User: How can an antibody grip a site where cysteine- and glycine-rich loops offer little side-chain bulk, while neighboring helices present polar and charged groups? The target is a (2Fe-2S)-binding protein from Thiomicrorhabdus.

Target sequence: MNLHLCQKNYVQMLLGENPLICTCHHVPLDQLLEQLPENPQQESVEEMVHRVQKTTGASTGCGNCLSRVQGVVECYRLKPEIFKET

Starting antibody Fv: VH: QVQLQQSGPRLVRPSQTLSLTCAISGDSINTVYAIWSWIRQSPSRGLEWLGRTLPYLDGRDDYAVSVKSRITVNPDTSRNQFTLQLNSVTPEDTALYYCARFGYDRSTGDDTAVYWGQGTLVTVSS VL: QSALTQPASVSGSPGQSITISCTGTSSDIGDYDSVSWYQQHPDKAPKVLLYEVSQRPSGVSSRFSGSKSGNTASLTISGLQAEDQADYHCSSFASNKEIVFGGGTKLTVL

Reply: It must fit against loop backbone while giving partners to the polar groups it buries. All structures and binding outcomes here are computed predictions, not assay results. Numbering is sequential along each chain, and antibody residues are marked VH or VL.

User: The first design changes VH arginine 60 to lysine and VL phenylalanine 93 to leucine. The arginine grazes the target; the phenylalanine rests on target Cys24, His25, Gly61 and Cys62. Would predicted binding be worse or better?

Reply: Much worse, by prediction. No reliable pose emerges, so the new contacts are unknown. Leucine may cover those loops less well than a flat ring, but either mutation could be responsible.

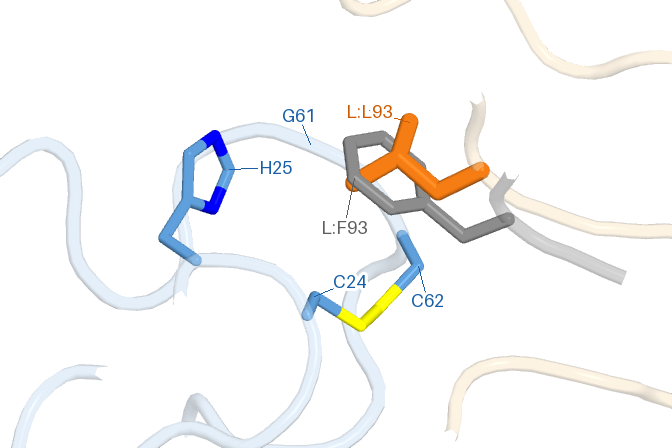
VL phenylalanine 93 to leucine, with the old side chain gray, the new one orange, and target Cys24, His25, Gly61 and Cys62 blue. Each close-up shows one of several predicted models, with close polar atoms joined by dashes; the discussion ignores those that don't recur across predictions.

User: Take VL phenylalanine 93 to tyrosine instead, with VL glutamine 55 to glutamate, where the glutamine has no lasting contact. Is this expected to bind more tightly than the starting design?

Reply: Yes, it is predicted to bind more tightly and becomes the incumbent, the design that further mutations build on. Tyrosine keeps the ring's contacts and adds a hydrogen bond to target His25, a plausible source of the gain. The glutamate finds no steady partner.

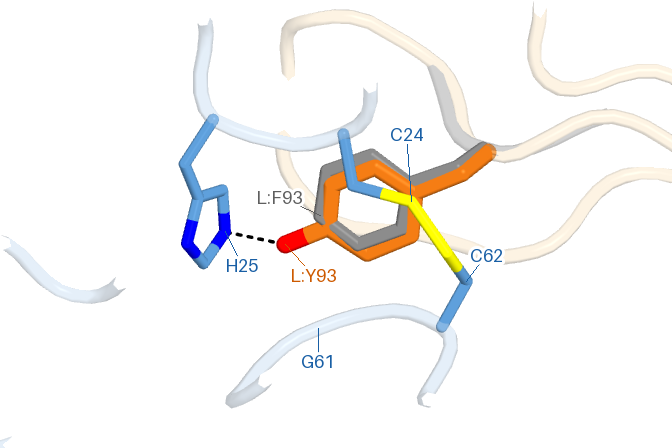
VL phenylalanine 93 to tyrosine, beside target Cys24, His25, Gly61 and Cys62.

User: Suppose I introduce VH aspartate 111 to glutamine, VH alanine 113 to arginine and VL glutamate 52 to histidine. The aspartate touches target Ser67, the alanine nothing consistently, and the glutamate meets target Asn64 and salt-bridges Arg68. Does modelled binding go down?

Reply: No, predicted binding rises sharply, and all three carry forward. The histidine lies against target Asn64, Cys65 and Arg68, while VL Glu55 takes over the salt bridge. Neither new VH residue holds a contact. Dividing packing and charge pairing between two residues may help, though no mutation is isolated.

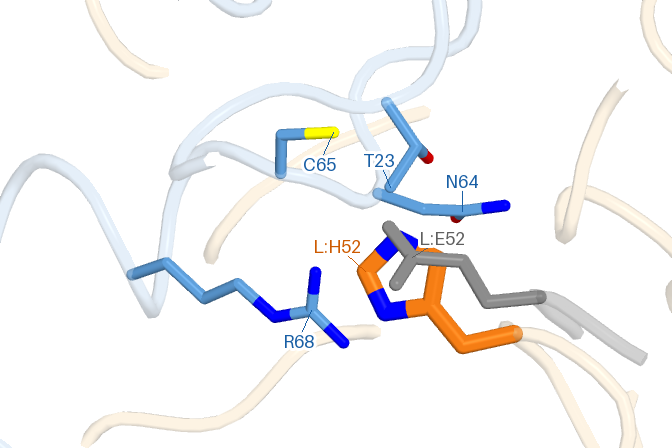
VL glutamate 52 to histidine, near target Thr23, Asn64, Cys65 and Arg68.

User: Consider VH tyrosine 33 to serine, tyrosine 56 to valine and glycine 103 to alanine. The first tyrosine contacts target Glu46 and hydrogen-bonds Gln70, the second bonds to His50 and Gln53, and the glycine skims Gly63 and Leu66. Briefly, how does predicted binding change?

Reply: Modelled binding erodes badly, with no dependable pose. Removing two tyrosines probably sacrifices both packing and hydrogen bonds.

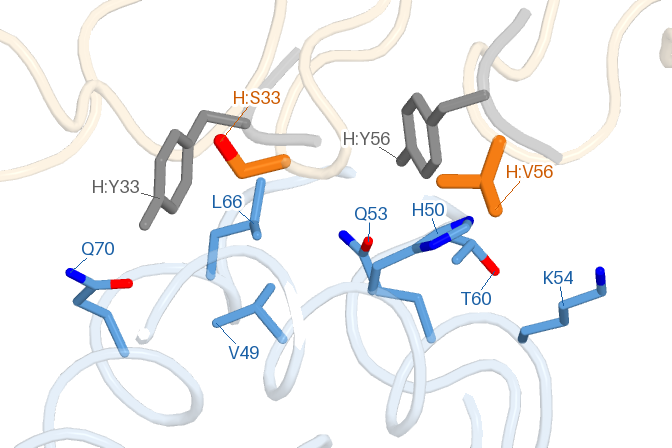
VH tyrosine 56 to valine and tyrosine 33 to serine, laid onto the earlier pose near target His50, Gln53 and Gln70.

User: Is it predicted to bind better or worse after VH tyrosine 104 to phenylalanine and VL serine 36 to arginine? The tyrosine covers target Leu66, Ser67 and Gln70; the serine hydrogen-bonds Asn64.

Reply: Far worse, the prediction suggests. Phenylalanine keeps the packing, and arginine bonds to target Asn64 and the Cys62 backbone. VH Tyr56 loses its bond to target Gln53, but the contacts hardly explain such a drop.

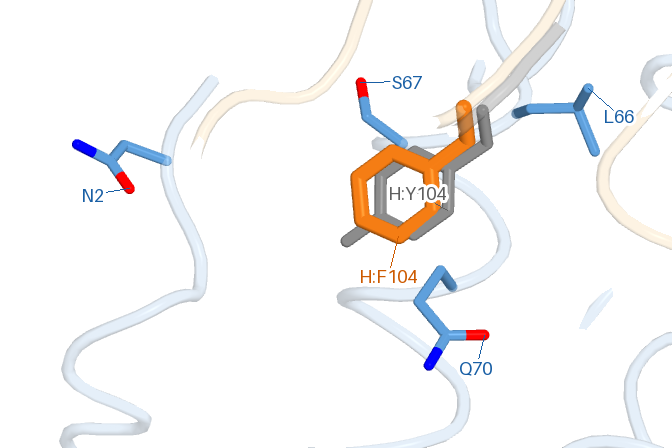
VH tyrosine 104 to phenylalanine, beside target Leu66, Ser67 and Gln70.

User: Next come VH arginine 60 to tyrosine and VL tyrosine 32 to isoleucine. In the incumbent, the arginine hydrogen-bonds target Thr60, and the tyrosine touches Cys24 and His26. Is modelled association disrupted?

Reply: No, computed association improves, making this the incumbent. VH Tyr60 sits against target Gly57 and Thr60 and hydrogen-bonds the Lys54 backbone, while VL Ile32 retains only target Cys24. A hydroxyl-tipped ring plausibly suits exposed backbone, though either mutation may contribute.

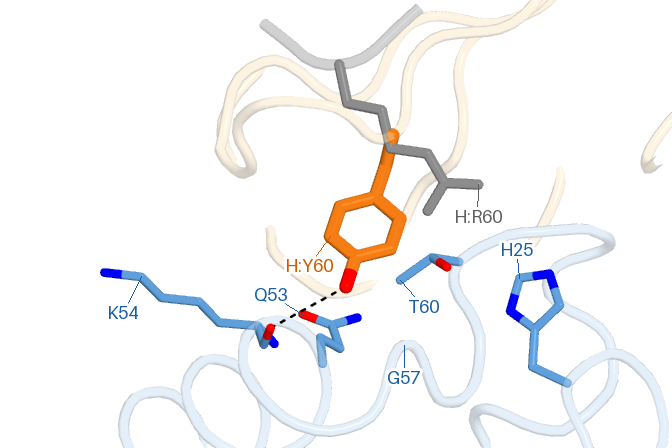
VH arginine 60 to tyrosine, near target Lys54, Gly57 and Thr60.

User: Hypothetically, would VH glycine 103 to methionine and threonine 112 to leucine make computed binding worse or better? The glycine brushes target Gly63 and Leu66, the threonine Asn64 and Ser67.

Reply: Much worse in the model. Neither replacement settles against the target, the pose shifts, and VH Val32 loses target Val49, His50 and Gln53, despite new contacts elsewhere. The added bulk may reshape CDR-H3.

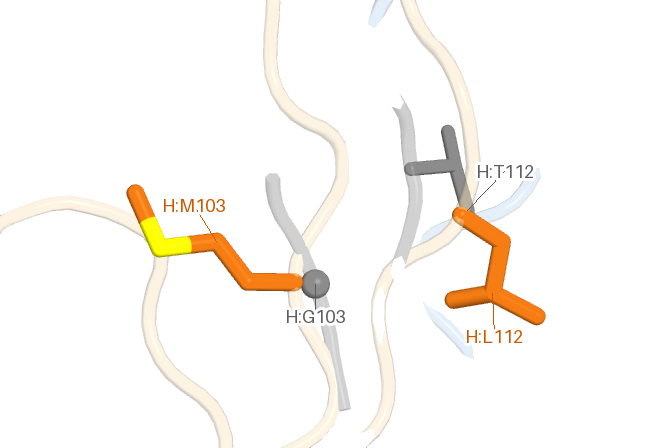
VH threonine 112 to leucine and glycine 103 to methionine, with the old binder laid onto the new pose.

User: Pair VH tyrosine 104 to phenylalanine with VL tyrosine 93 to methionine. The former tyrosine lies on the target's Leu66 helix; the latter spans its loops and bonds to His25. Is this predicted to bind more tightly than the incumbent?

Reply: No, binding is expected to be far weaker, and no pose is convincing. Methionine lacks the ring and hydroxyl, which may matter, but the VH mutation also appears in an earlier losing design.

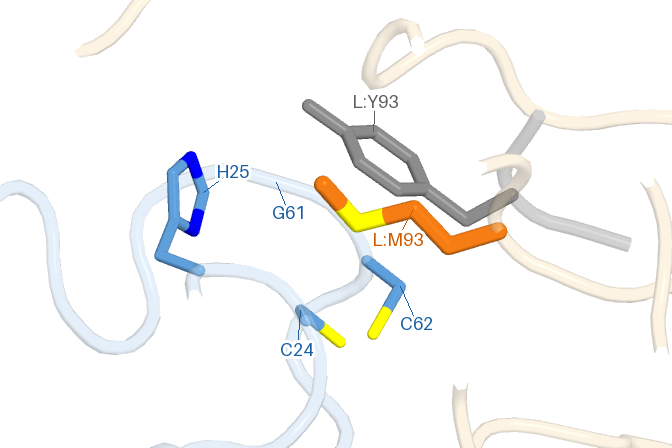
VL tyrosine 93 to methionine, beside target Cys24, His25, Gly61 and Cys62.

User: Say I introduce VH isoleucine 35 to tyrosine, tyrosine 60 to aspartate and tyrosine 104 to methionine. The isoleucine touches target Thr60 and Gly61; the tyrosines lie around target Gly57 and Leu66, respectively. Is binding expected to fall?

Reply: Yes, predicted binding drops. VH Tyr35 contacts target Cys62 and bonds to its backbone, and methionine preserves the helix contacts, but aspartate holds nothing steadily. Losing VH Tyr60's contacts is one likely cost.

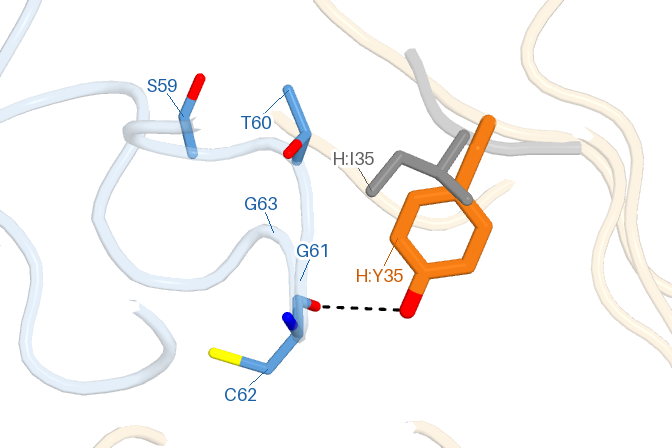
VH isoleucine 35 to tyrosine, near target Thr60, Gly61 and Cys62.

User: Explain how VH tyrosine 33 to histidine and threonine 112 to serine change modelled binding. The tyrosine engages target Glu46 and Gln70; the threonine scarcely reaches Asn64 and Ser67.

Reply: They severely erode predicted binding, leaving the pose uncertain. Histidine may be too short to reproduce tyrosine's hydrogen bond, although the serine could also matter.

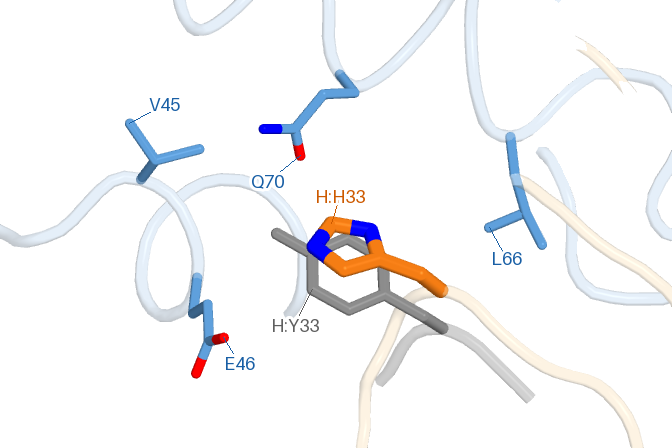
VH tyrosine 33 to histidine, near target Val45, Glu46, Leu66 and Gln70.

User: Is predicted binding better or worse after VH tyrosine 60 to leucine, VL histidine 52 to glutamate and VL glutamate 55 to glutamine? The tyrosine meets target Lys54, Gly57 and Thr60, the histidine Asn64 and Cys65, and the glutamate Arg68.

Reply: Far worse, as modelled. The restored VL Glu52 touches target Asn64, pairs with Arg68 and bonds to Thr23, but the leucine and glutamine make no stable contact. A salt bridge apparently cannot offset the lost packing.

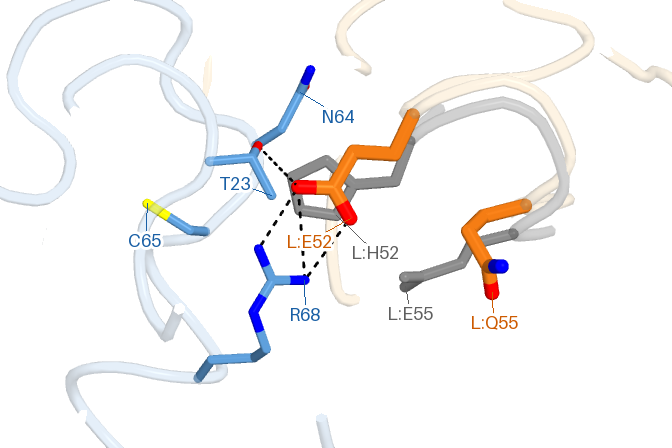
VL histidine 52 to glutamate and glutamate 55 to glutamine, beside target Thr23, Asn64, Cys65 and Arg68.

User: Do VH leucine 54 to serine, VH glycine 103 to phenylalanine and VL tyrosine 93 to histidine disrupt computed association? The leucine touches target Thr60, the glycine skims Gly63 and Leu66, and the tyrosine covers the His25 and Cys62 loops.

Reply: Yes, predicted association is heavily disrupted, with no trustworthy pose. Lost loop packing and crowding at the former glycine are both plausible.

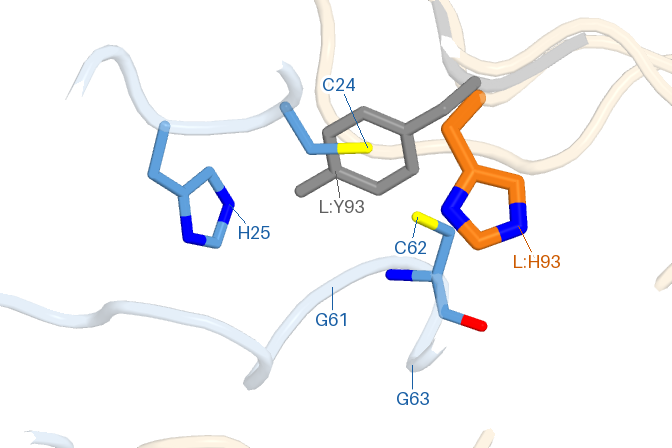
VL tyrosine 93 to histidine, laid onto the earlier pose near target Cys24, His25, Gly61 and Cys62.

User: What about VH threonine 112 to tyrosine with VL serine 34 to asparagine? Both old residues graze the target around Asn64. Is predicted binding tighter than the incumbent's?

Reply: No, computed binding is much weaker. Tyrosine reaches target Gly63 and Asn64, and asparagine touches Cys24 and bonds to Asn64. However, contacts with target Leu66, Thr23 and Cys62 disappear elsewhere, suggesting that the larger residues unsettle the surrounding fit.

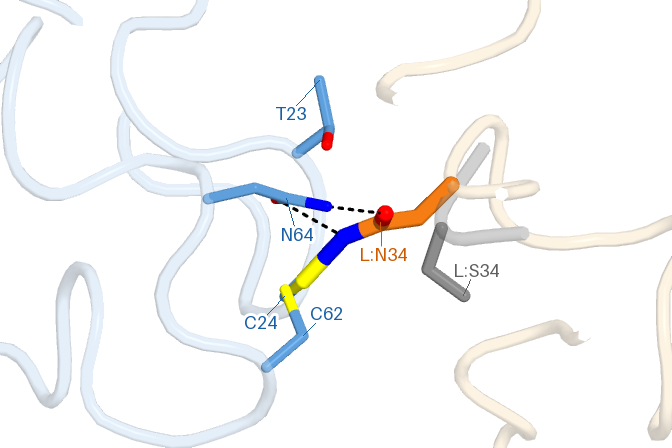
VL serine 34 to asparagine, near target Thr23, Cys24, Cys62 and Asn64.

User: If I make VL histidine 52 to threonine and isoleucine 99 to tryptophan, does modelled binding go down? The histidine rests on target Asn64 and Cys65, the isoleucine on Cys62.

Reply: Yes, it is predicted to drop steeply. Tryptophan keeps target Cys62, but threonine only brushes Asn64, and VL Glu55 loses its salt bridge. The histidine may help organize this patch, though tryptophan's bulk is another suspect.

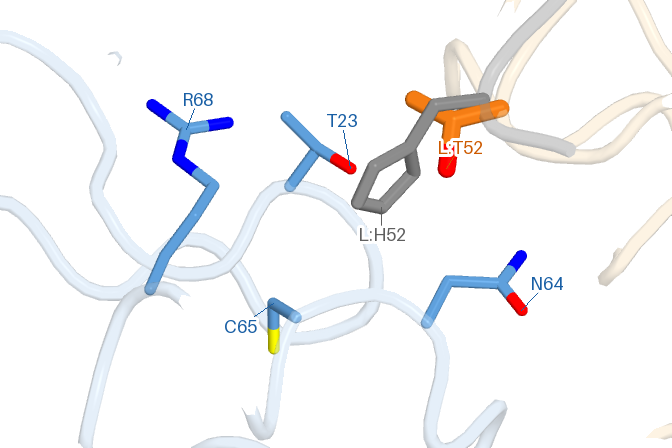
VL histidine 52 to threonine, beside target Thr23, Asn64, Cys65 and Arg68.

User: How do VH leucine 57 to isoleucine, VH phenylalanine 102 to glycine and VL tyrosine 51 to lysine affect predicted binding? The leucine contacts target His50, Gln53, Lys54 and Thr60, the phenylalanine grazes Cys62, and the tyrosine meets Asn64.

Reply: They greatly weaken modelled binding, and no credible pose remains. Altered branching could spoil the helix fit, while removing two rings might loosen the antibody's loops.

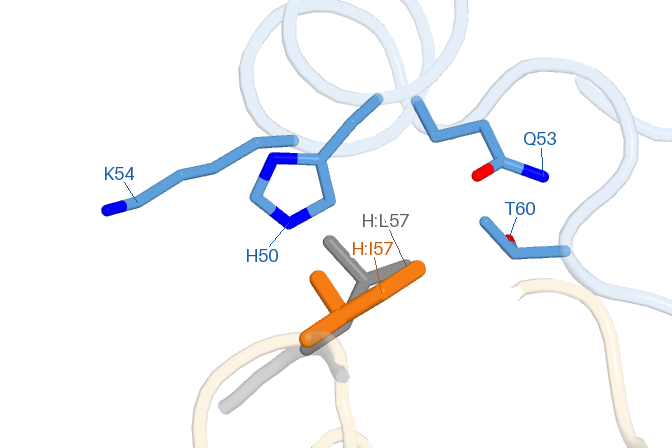
VH leucine 57 to isoleucine, near target His50, Gln53, Lys54 and Thr60.

User: Which design is best overall?

Reply: The sixth, predicted to bind far better than the start. It carries VH Tyr60, Gln111 and Arg113, and VL Ile32, His52, Glu55 and Tyr93.

Final sequence: VH: QVQLQQSGPRLVRPSQTLSLTCAISGDSINTVYAIWSWIRQSPSRGLEWLGRTLPYLDGYDDYAVSVKSRITVNPDTSRNQFTLQLNSVTPEDTALYYCARFGYDRSTGDQTRVYWGQGTLVTVSS VL: QSALTQPASVSGSPGQSITISCTGTSSDIGDIDSVSWYQQHPDKAPKVLLYHVSERPSGVSSRFSGSKSGNTASLTISGLQAEDQADYHCSSYASNKEIVFGGGTKLTVL

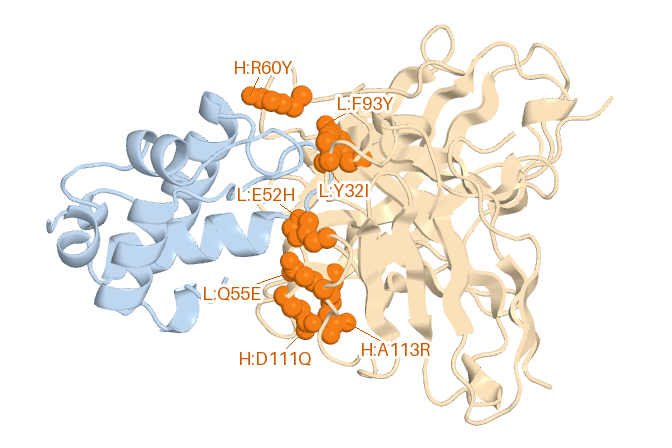
The final complex, with the target pale blue, the binder pale orange and side chains that differ from the start as orange spheres.

User: What does this target want from a binder?

Reply: The predictions favor rings with polar groups against its loops: VL Tyr93 at target His25 and Cys62, VH Tyr60 at target Gly57 and Thr60, and VL His52 at target Asn64 and Cys65, with acidic VL Glu55 meeting target Arg68. Aliphatic VH Ile35, VH Leu54 and VL Ile99 add loop packing. On the helices, they favor keeping hydrophobic VH Val32 and Leu57 and aromatic VH Tyr33 and Tyr104.

Because the mutations come in groups, individual preferences remain inferences. Still, the predictions favor leaving VH Gly103 and Thr112 alone, avoiding substitutes for those interface tyrosines, and declining extra bulk that gains one contact at the expense of others.